Antibody Fv variants against the heme-degrading monooxygenase HmoA

The Fv covers a surface of actinomycete HmoA made of helices, a short strand near the N-terminus and nearby loops. Leucine, proline and phenylalanine side chains lie there alongside charged ones, most of them acidic. All structures and outcomes here come from computation, and none has been measured in an assay.

Target sequence: MIEIGDLDRSAPYLARLQGSDDGQSVTLINTFVVLEGEIDKALDTWRRDSTVMRTKPGFISTQLHRSIGDSRVLTNVAVRESLTALRNAFSSEEFQSLLPLYPDGSIAYPVVVRKVAVPGVCVA

Starting Fv: VH: QVQLVQSGAEVKKPGASVKVSCKASGYNFATREMHWVRQAPGQGLEWMGYILAGENHIKYNEKFRGKATMTSDTSASTAYMELSSLRSDDTAVYYCARQLLIYRGFDYWGQGTTVTVSS VL: DIVMTQSPSTLSASVGDRVTITCKASQDINRILAWYQQKPGKAPKLLISDYKTPESGVPSRFSGSGSGTEFTLTISSLQPDDFATYFCQQRLNGHYTFGQGTKLEIK

This is the structural model for those sequences.
């Protein structure tokens, strides 16, 4: 079973997921770590849960990344039309039923983010 | 409405086996974990394991591996737990319980099945 | 294995009292903790999930708090209906353990 960790314990993912929805799109950056020897099982489980997530309302995109050097770290970058759509997809029966199938010791660090404008560097 | 209905009380002799059933209704049985929890007389709650029927995924508390066997019949929306080689210290109430979300507790419980093992 | 230790084992209190039940984990359990109420002859009833989130229909006098290894259930004004045994539960890595229980007796 995968666990949900928080990079910022003052801003827990589960609490932020229940936050106010302003109707703008949201980006989920989800980095997860698995135990040695468990990467193939994690990839297969991710394939199944992302297949479900693609079918839920408000899906825009997903892209899985693996840290270079044959790493145990995966990062998914996904975009959805709203926070409410993300919350509903995450809480769905089909998605939730797959989370126990991740290898034990797997920990996800999901962060729901939005673009920040930094003058001279990037736009929002 | 979500409901979990367990089979009736059982009285068994040492060395026998017993199979407890838990029939679920009001939700998709295949997509939710069904847990088994025991409570010996005057004692606390002890988690035994769970089955996720749609995935054929079973997790045991290692204390009960070999003692308990968890199965399901998805077409009947029914979970089963079989206890083998019964001993007097297997006398307990056995509950089934549903977990809806990985971060919630067990939101619906069966009424419990009393198993009494006496010589 | 994660051991959940509740204190006190038995608590006697009067109607209207504020009571606190503590649950200590043998390691950091990442705040995923539940509280249950069990009355004699009945199945446990889920009160609180995710250490502080009350279930629908749970009276507002019940609250949860804590972090890391130490969690508390508080009843702000004890009512006669609150006579029961209370259990905490953790589930780190898909392995579930309950505390040993706290019997709350109403004077």
């Amino acid at each position: 079973m995968i666990e949900i960790g928080d990079l910022d314990r003052s801003a827990p993912y589960l609490a932020r997921l229940q936050g106010s929805d302003d109707g703008q799109s949201v980006t989920l950056i989800n980095t997860f770590v698995v135990l040695e020897g468990e990467i193939d099982k994690a990839l297969d489980t991710w394939r199944r849960d992302s297949t479900v997530m693609r079918t839920k309302p408000g899906f825009i995109s997903t892209q899985l990344h693996r840290s270079i050097g044959d790493s145990r770290v995966l990062t998914n970058v996904a975009v959805r039309e709203s926070l409410t759509a993300l919350r509903n997809a995450f809480s769905s029966e089909e998605f939730q039923s797959l989370l126990p199938l991740y290898p034990d010791g797997s920990i996800a660090y999901p962060v729901v983010v939005r673009k920040v404008a930094v003058p001279g560097v990037c736009v929002a | 409405q979500v409901q979990l209905v367990q089979s009736g009380a059982e009285v068994k002799k040492p060395g026998a086996s017993v199979k407890v059933s838990c029939k679920a209704s009001g939700y998709n049985f295949a997509t939710r974990e069904m847990h088994w929890v025991r409570q010996a007389p005057g004692q606390g709650l002890e988690w035994m394991g769970y089955i996720l029927a749609g995935e054929n995924h079973i997790k045991y508390n290692e204390k009960f591996r070999g003692k308990a066997t968890m199965t399901s019949d998805t077409s009947a929306s029914t979970a089963y737990m079989e206890l083998s080689s019964l001993r007097s210290d297997d006398t307990a109430v056995y509950y089934c319980a549903r977990q809806l979300l990985i971060y919630r507790g067990f939101d619906y419980w069966g009424q419990g099945t009393t198993v009494t093992v006496s010589s | 294995d994660i051991v959940m230790t509740q204190s006190p084992s038995t608590l006697s209190a009067s109607v209207g009292d504020r009571v606190t039940i503590t649950c200590k984990a043998s390691q950091d359990i990442n705040r995923i903790l539940a509280w249950y109420q069990q009355k004699p002859g009945k199945a446990p009833k889920l009160l609180i999930s995710d250490y502080k989130t009350p279930e629908s229909g749970v009276p507002s006098r019940f609250s949860g708090s804590g972090s890391g290894t130490e969690f508390t259930l508080t009843i702000s004004s004890l009512q006669p209906d609150d006579f029961a045994t209370y259990f905490c539960q953790q589930r780190l890595n898909g392995h579930y353990t309950f505390g040993q229980g706290t019997k709350l007796e109403i004077k």

HC and LC mark the binder's heavy and light chains, and residues without either prefix belong to the target. Numbering runs sequentially along each chain.

At the start, the heavy chain covers the helical stretch from Phe90 to Leu101, reaches Leu14, and forms salt bridges with Arg48, Glu93 and Asp104. The light chain meets Met1, Glu3, Ile4, Asp6 and Arg9. Each design is built on and compared with the baseline, the best sequence so far.

HC Y103I in the binder: predicted to be a poorer binder than the baseline. HC Tyr103, in CDR-H3, rests against Leu14 and Phe90. The isoleucine variant cannot be placed on the target with confidence, so its contacts are unknown. A shorter, branched side chain may fail to span the patch that the ring covers. Tyrosine stays.

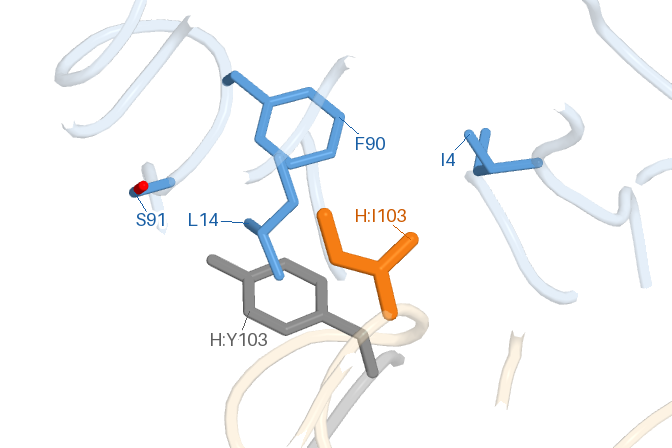
HC Y103I, with the old side chain in gray, the new one in orange, and target residues Ile4, Leu14, Phe90 and Ser91 in blue. Each close-up shows one of several predicted models, with close polar atoms joined by dashes; the text counts only contacts that most of the models share.

Computed for HC I102V + LC H95Y: tighter binding to the target. In CDR-H3, HC Val102 keeps the isoleucine's backbone hydrogen bond to Gln96 and its contact with Leu99, and adds Met1 and Pro100. LC position 95, in CDR-L3, has no consistent target contact with either side chain. The smaller valine may let the loop settle closer, though the two changes are not tested separately. Both enter the baseline.

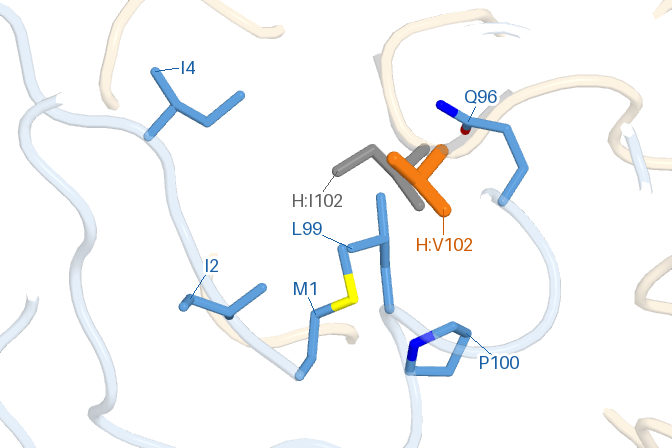
HC I102V with Met1, Gln96, Leu99 and Pro100 of the target.

The sequence containing HC L52R is predicted to bind far more loosely. HC Leu52, in CDR-H2, lies against Ser97 and Pro100, while arginine leaves no reliable model of the complex. A long, charged side chain probably fits badly against the nonpolar proline ring. The change is dropped.

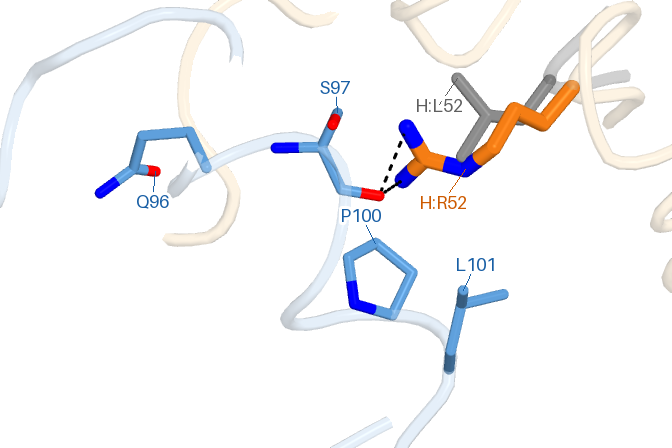
HC L52R near Gln96, Ser97, Pro100 and Leu101.

In a word, the prediction for HC E55D + HC K59R is worse. Both CDR-H2 positions keep their partners: HC Asp55 still pairs with Arg48 and touches Leu101, and HC Arg59 still pairs with Asp104. The contacts do not explain the loss, although altered side-chain reach could matter even with charge conserved. Neither change is kept.

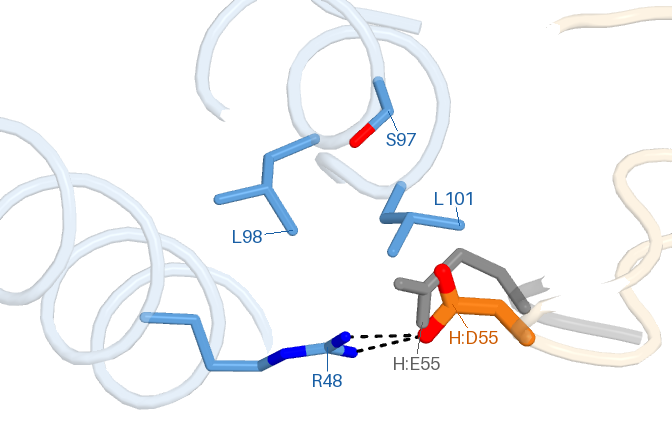
HC E55D alongside Arg48, Ser97, Leu98 and Leu101.

HC E33L is predicted to be favorable for binding. The CDR-H1 glutamate only grazes Pro100, whereas leucine sits firmly against it. Elsewhere, HC Tyr50 gains contact with Met1 and HC Leu101 loses Ser91. Proline offers a carboxylate no hydrogen-bond donor, so a hydrocarbon neighbor plausibly suits it better. The leucine joins the baseline.

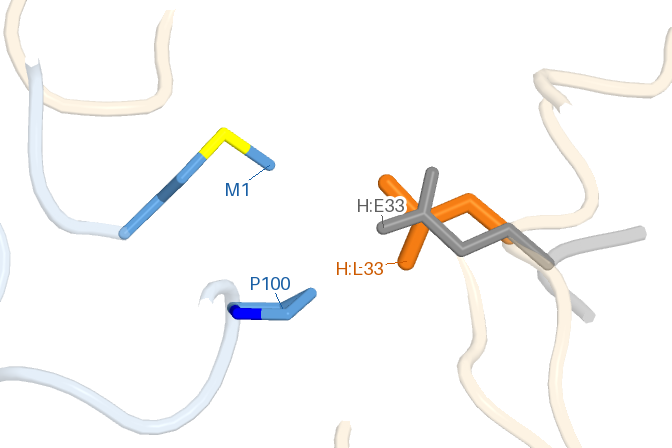
HC E33L with Met1 and Pro100.

If LC N93G is introduced, the computed verdict for binding is no change. This CDR-L3 position hydrogen-bonds to Glu3 through its backbone, and glycine preserves that bond, suggesting that the asparagine side chain adds little. The baseline stands.

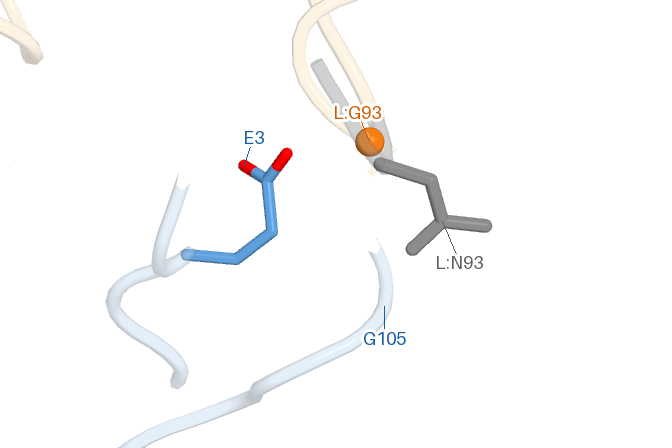
LC N93G near Glu3 and Gly105.

HC L52M + LC R31N in the binder: expected to be on par with the baseline. HC Met52 extends the leucine's contact with Pro100 to Ser97 and Leu101. In CDR-L1, LC Asn31 gives up the arginine's salt bridge to Asp6 and just brushes Arg9. A gain may offset a loss, or both may be unimportant. The pair is set aside.

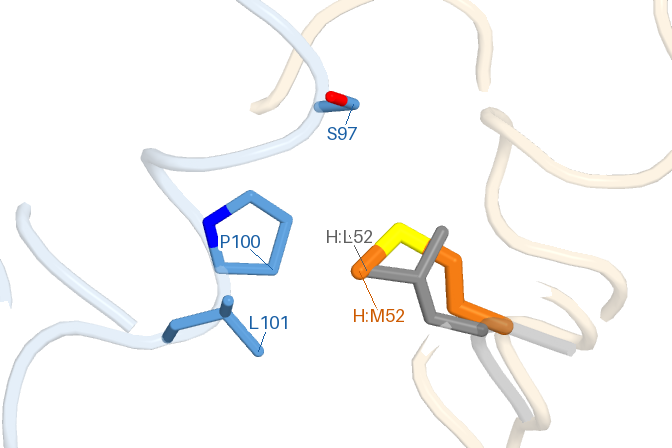
HC L52M beside Ser97, Pro100 and Leu101.

Computed for LC N93S: essentially unaltered binding. Serine makes the same backbone hydrogen bond to Glu3 as asparagine and glycine, which again points to the main chain as the working part. Asparagine remains.

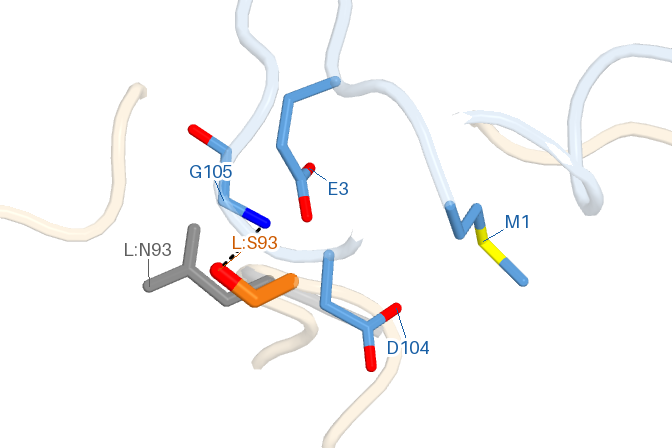
LC N93S with Met1, Glu3, Asp104 and Gly105.

The sequence containing HC T31L is modelled as binding more tightly. The CDR-H1 threonine touches Glu93 and hydrogen-bonds to it. Leucine loses that bond but lies across both Glu93 and Ser97. The hydrogen bond from HC Asn28 to Glu93 also disappears, as does the contact of HC Val102 with Met1. Broader packing on the helix seems to outweigh these losses, perhaps because water competes for such hydrogen bonds. The change is carried forward.

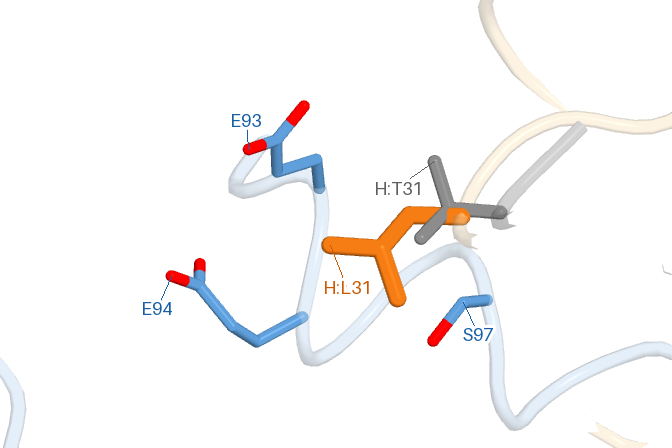
HC T31L next to Glu93, Glu94 and Ser97.

Summed up briefly, the prediction for HC Y103M + LC N93P is much worse. HC Met103 keeps Leu14 and picks up Ile4 but loses the tyrosine's contact with Phe90, while HC Val102 regains Met1. LC Pro93, which has no backbone NH to donate, loses the hydrogen bond to Glu3 and only grazes that residue and Gly105. Either the missing ring or the missing bond could be responsible, and both may be. The baseline is unchanged.

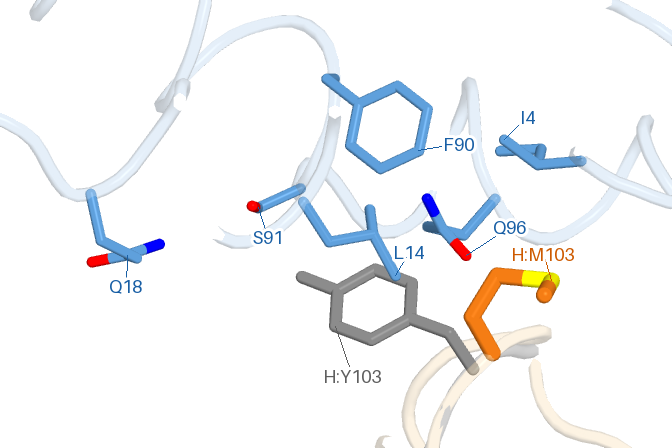
HC Y103M among Ile4, Leu14, Phe90 and Ser91.

HC L31K + LC L92M is computed to be neutral for binding. HC Lys31 covers Glu93 and Ser97 as leucine does, and HC Asn28 now touches Glu93 and regains its hydrogen bond. In CDR-L3, LC Met92 only skims Glu3, where leucine makes fuller contact. Lysine forms no salt bridge here, so its hydrocarbon stem may simply stand in for leucine. The baseline keeps both leucines.

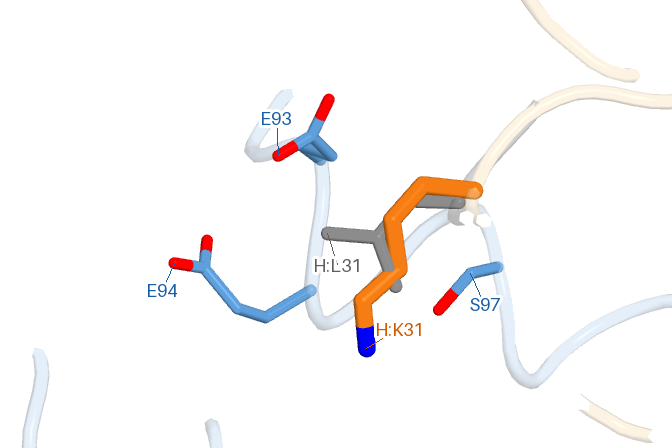
HC L31K with Glu93, Glu94 and Ser97.

If HC R32K + LC Y96H is introduced, the predicted verdict is no change in binding. In CDR-H1, HC Lys32 retains the salt bridge to Glu93 without the arginine's additional packing. In CDR-L3, LC His96 loses the tyrosine's faint contact with Met1, which HC Val102 now reaches. Keeping the charge pair may be enough at Glu93. Neither change is adopted.

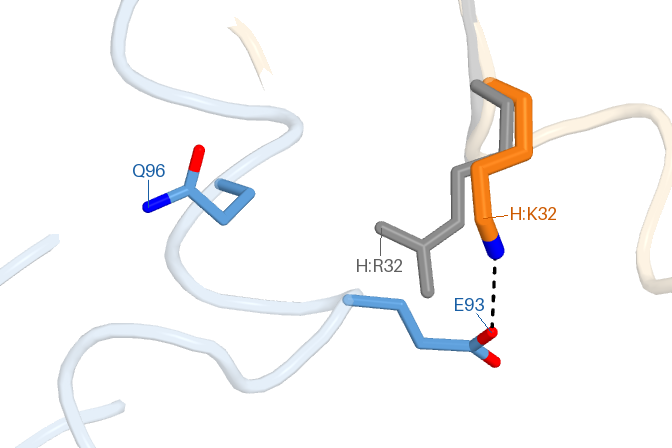
HC R32K near Glu93 and Gln96.

HC L101K + HC Y103A in the binder: expected to bind more weakly than the baseline. In CDR-H3, HC Lys101 keeps the leucine's contact with Gln96 but loses Ser91, while HC Ala103 loses Phe90 and scarcely reaches Leu14. HC Val102 gains Met1 but gives up its backbone bond to Gln96. Removal of the ring is a plausible cause, in line with HC Y103I, although the lysine may contribute. Both changes are dropped.

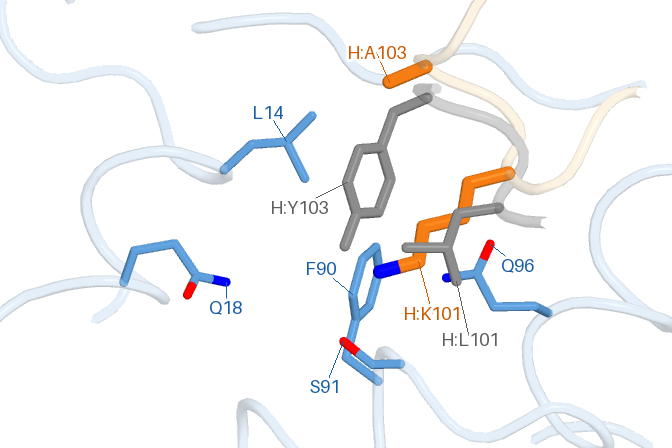
HC L101K + HC Y103A with Leu14, Phe90, Ser91 and Gln96.

Computed for HC H57L + HC L101T: about the same binding. In CDR-H2, HC Leu57 still lies against Pro100 and Leu101 but lacks the histidine's hydrogen bond to the Pro100 backbone. HC Thr101 keeps Gln96 and loses Ser91, and HC Val102 again trades its Gln96 bond for contact with Met1. These CDR-H3 losses are tolerated here, which suggests that the missing tyrosine is the larger problem in the previous design. The baseline stays.

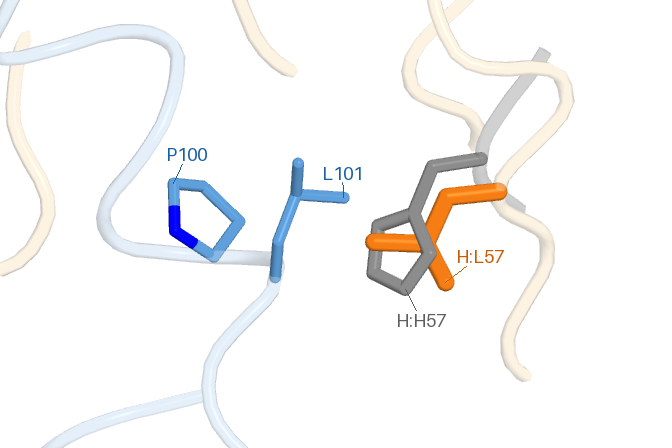
HC H57L beside Pro100 and Leu101 of the target.

The sequence containing HC L100A + LC I32S is predicted to bind more tightly. HC position 100, in CDR-H3, makes no consistent target contact as leucine or alanine. In CDR-L1, LC Ser32 brushes Glu3 where isoleucine brushes Leu14. Nearby, LC Asn30 gains hydrogen bonds to Asp6 and Arg9 and rests against the latter, while LC Arg91 loses Met1. Smaller side chains may help indirectly by letting CDR-L1 shift, but neither change can be credited alone. Both are kept.

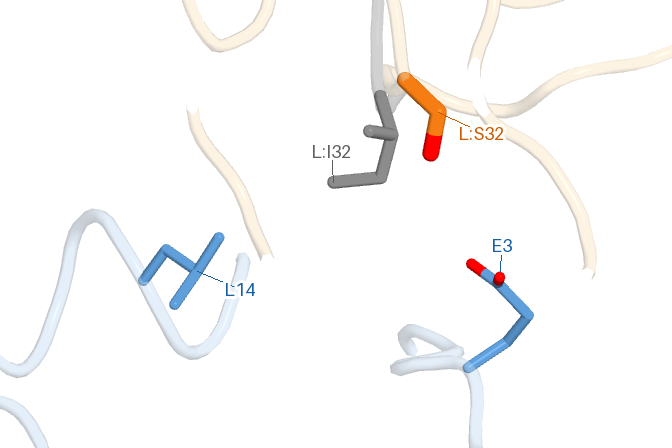
LC I32S with Glu3 and Leu14.

This last design is the best overall and is predicted to bind far better than the start, with a confidently modelled interface. It carries HC T31L + HC E33L + HC L100A + HC I102V + LC I32S + LC H95Y.

Final Fv: VH: QVQLVQSGAEVKKPGASVKVSCKASGYNFALRLMHWVRQAPGQGLEWMGYILAGENHIKYNEKFRGKATMTSDTSASTAYMELSSLRSDDTAVYYCARQALVYRGFDYWGQGTTVTVSS VL: DIVMTQSPSTLSASVGDRVTITCKASQDINRSLAWYQQKPGKAPKLLISDYKTPESGVPSRFSGSGSGTEFTLTISSLQPDDFATYFCQQRLNGYYTFGQGTKLEIK

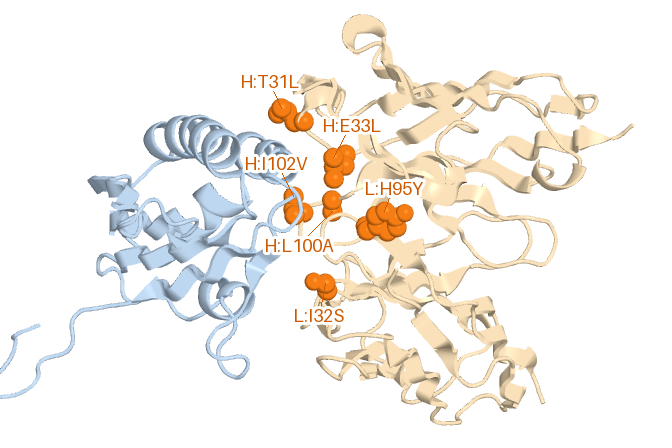
The final complex, with the target in pale blue, the binder in pale orange, and side chains that differ from the start as orange spheres.

The predictions favor nonpolar packing along the target's helices: tyrosine at HC 103 against Leu14 and Phe90, leucines at HC 33 and HC 52 around Pro100, and a side chain at HC 31 long enough to cover Glu93 and Ser97. Valine at HC 102 and small residues at HC 100 and LC 32 also belong to the favored design, though each is tested only as part of a pair.

Around that packing, the models favor complementary charges: a basic residue at HC 32 for Glu93, HC Glu55 for Arg48 and HC Lys59 for Asp104. LC Asp28 and LC Arg91 pair with Arg9 and Glu3 but are never varied. LC 93 accepts asparagine, glycine or serine, all of which keep the backbone bond to Glu3. The predictions argue against removing the HC 103 ring, placing arginine at HC 52 or glutamate at HC 33 beside Pro100, assuming that like-charge swaps are free, and, less certainly, putting proline at LC 93.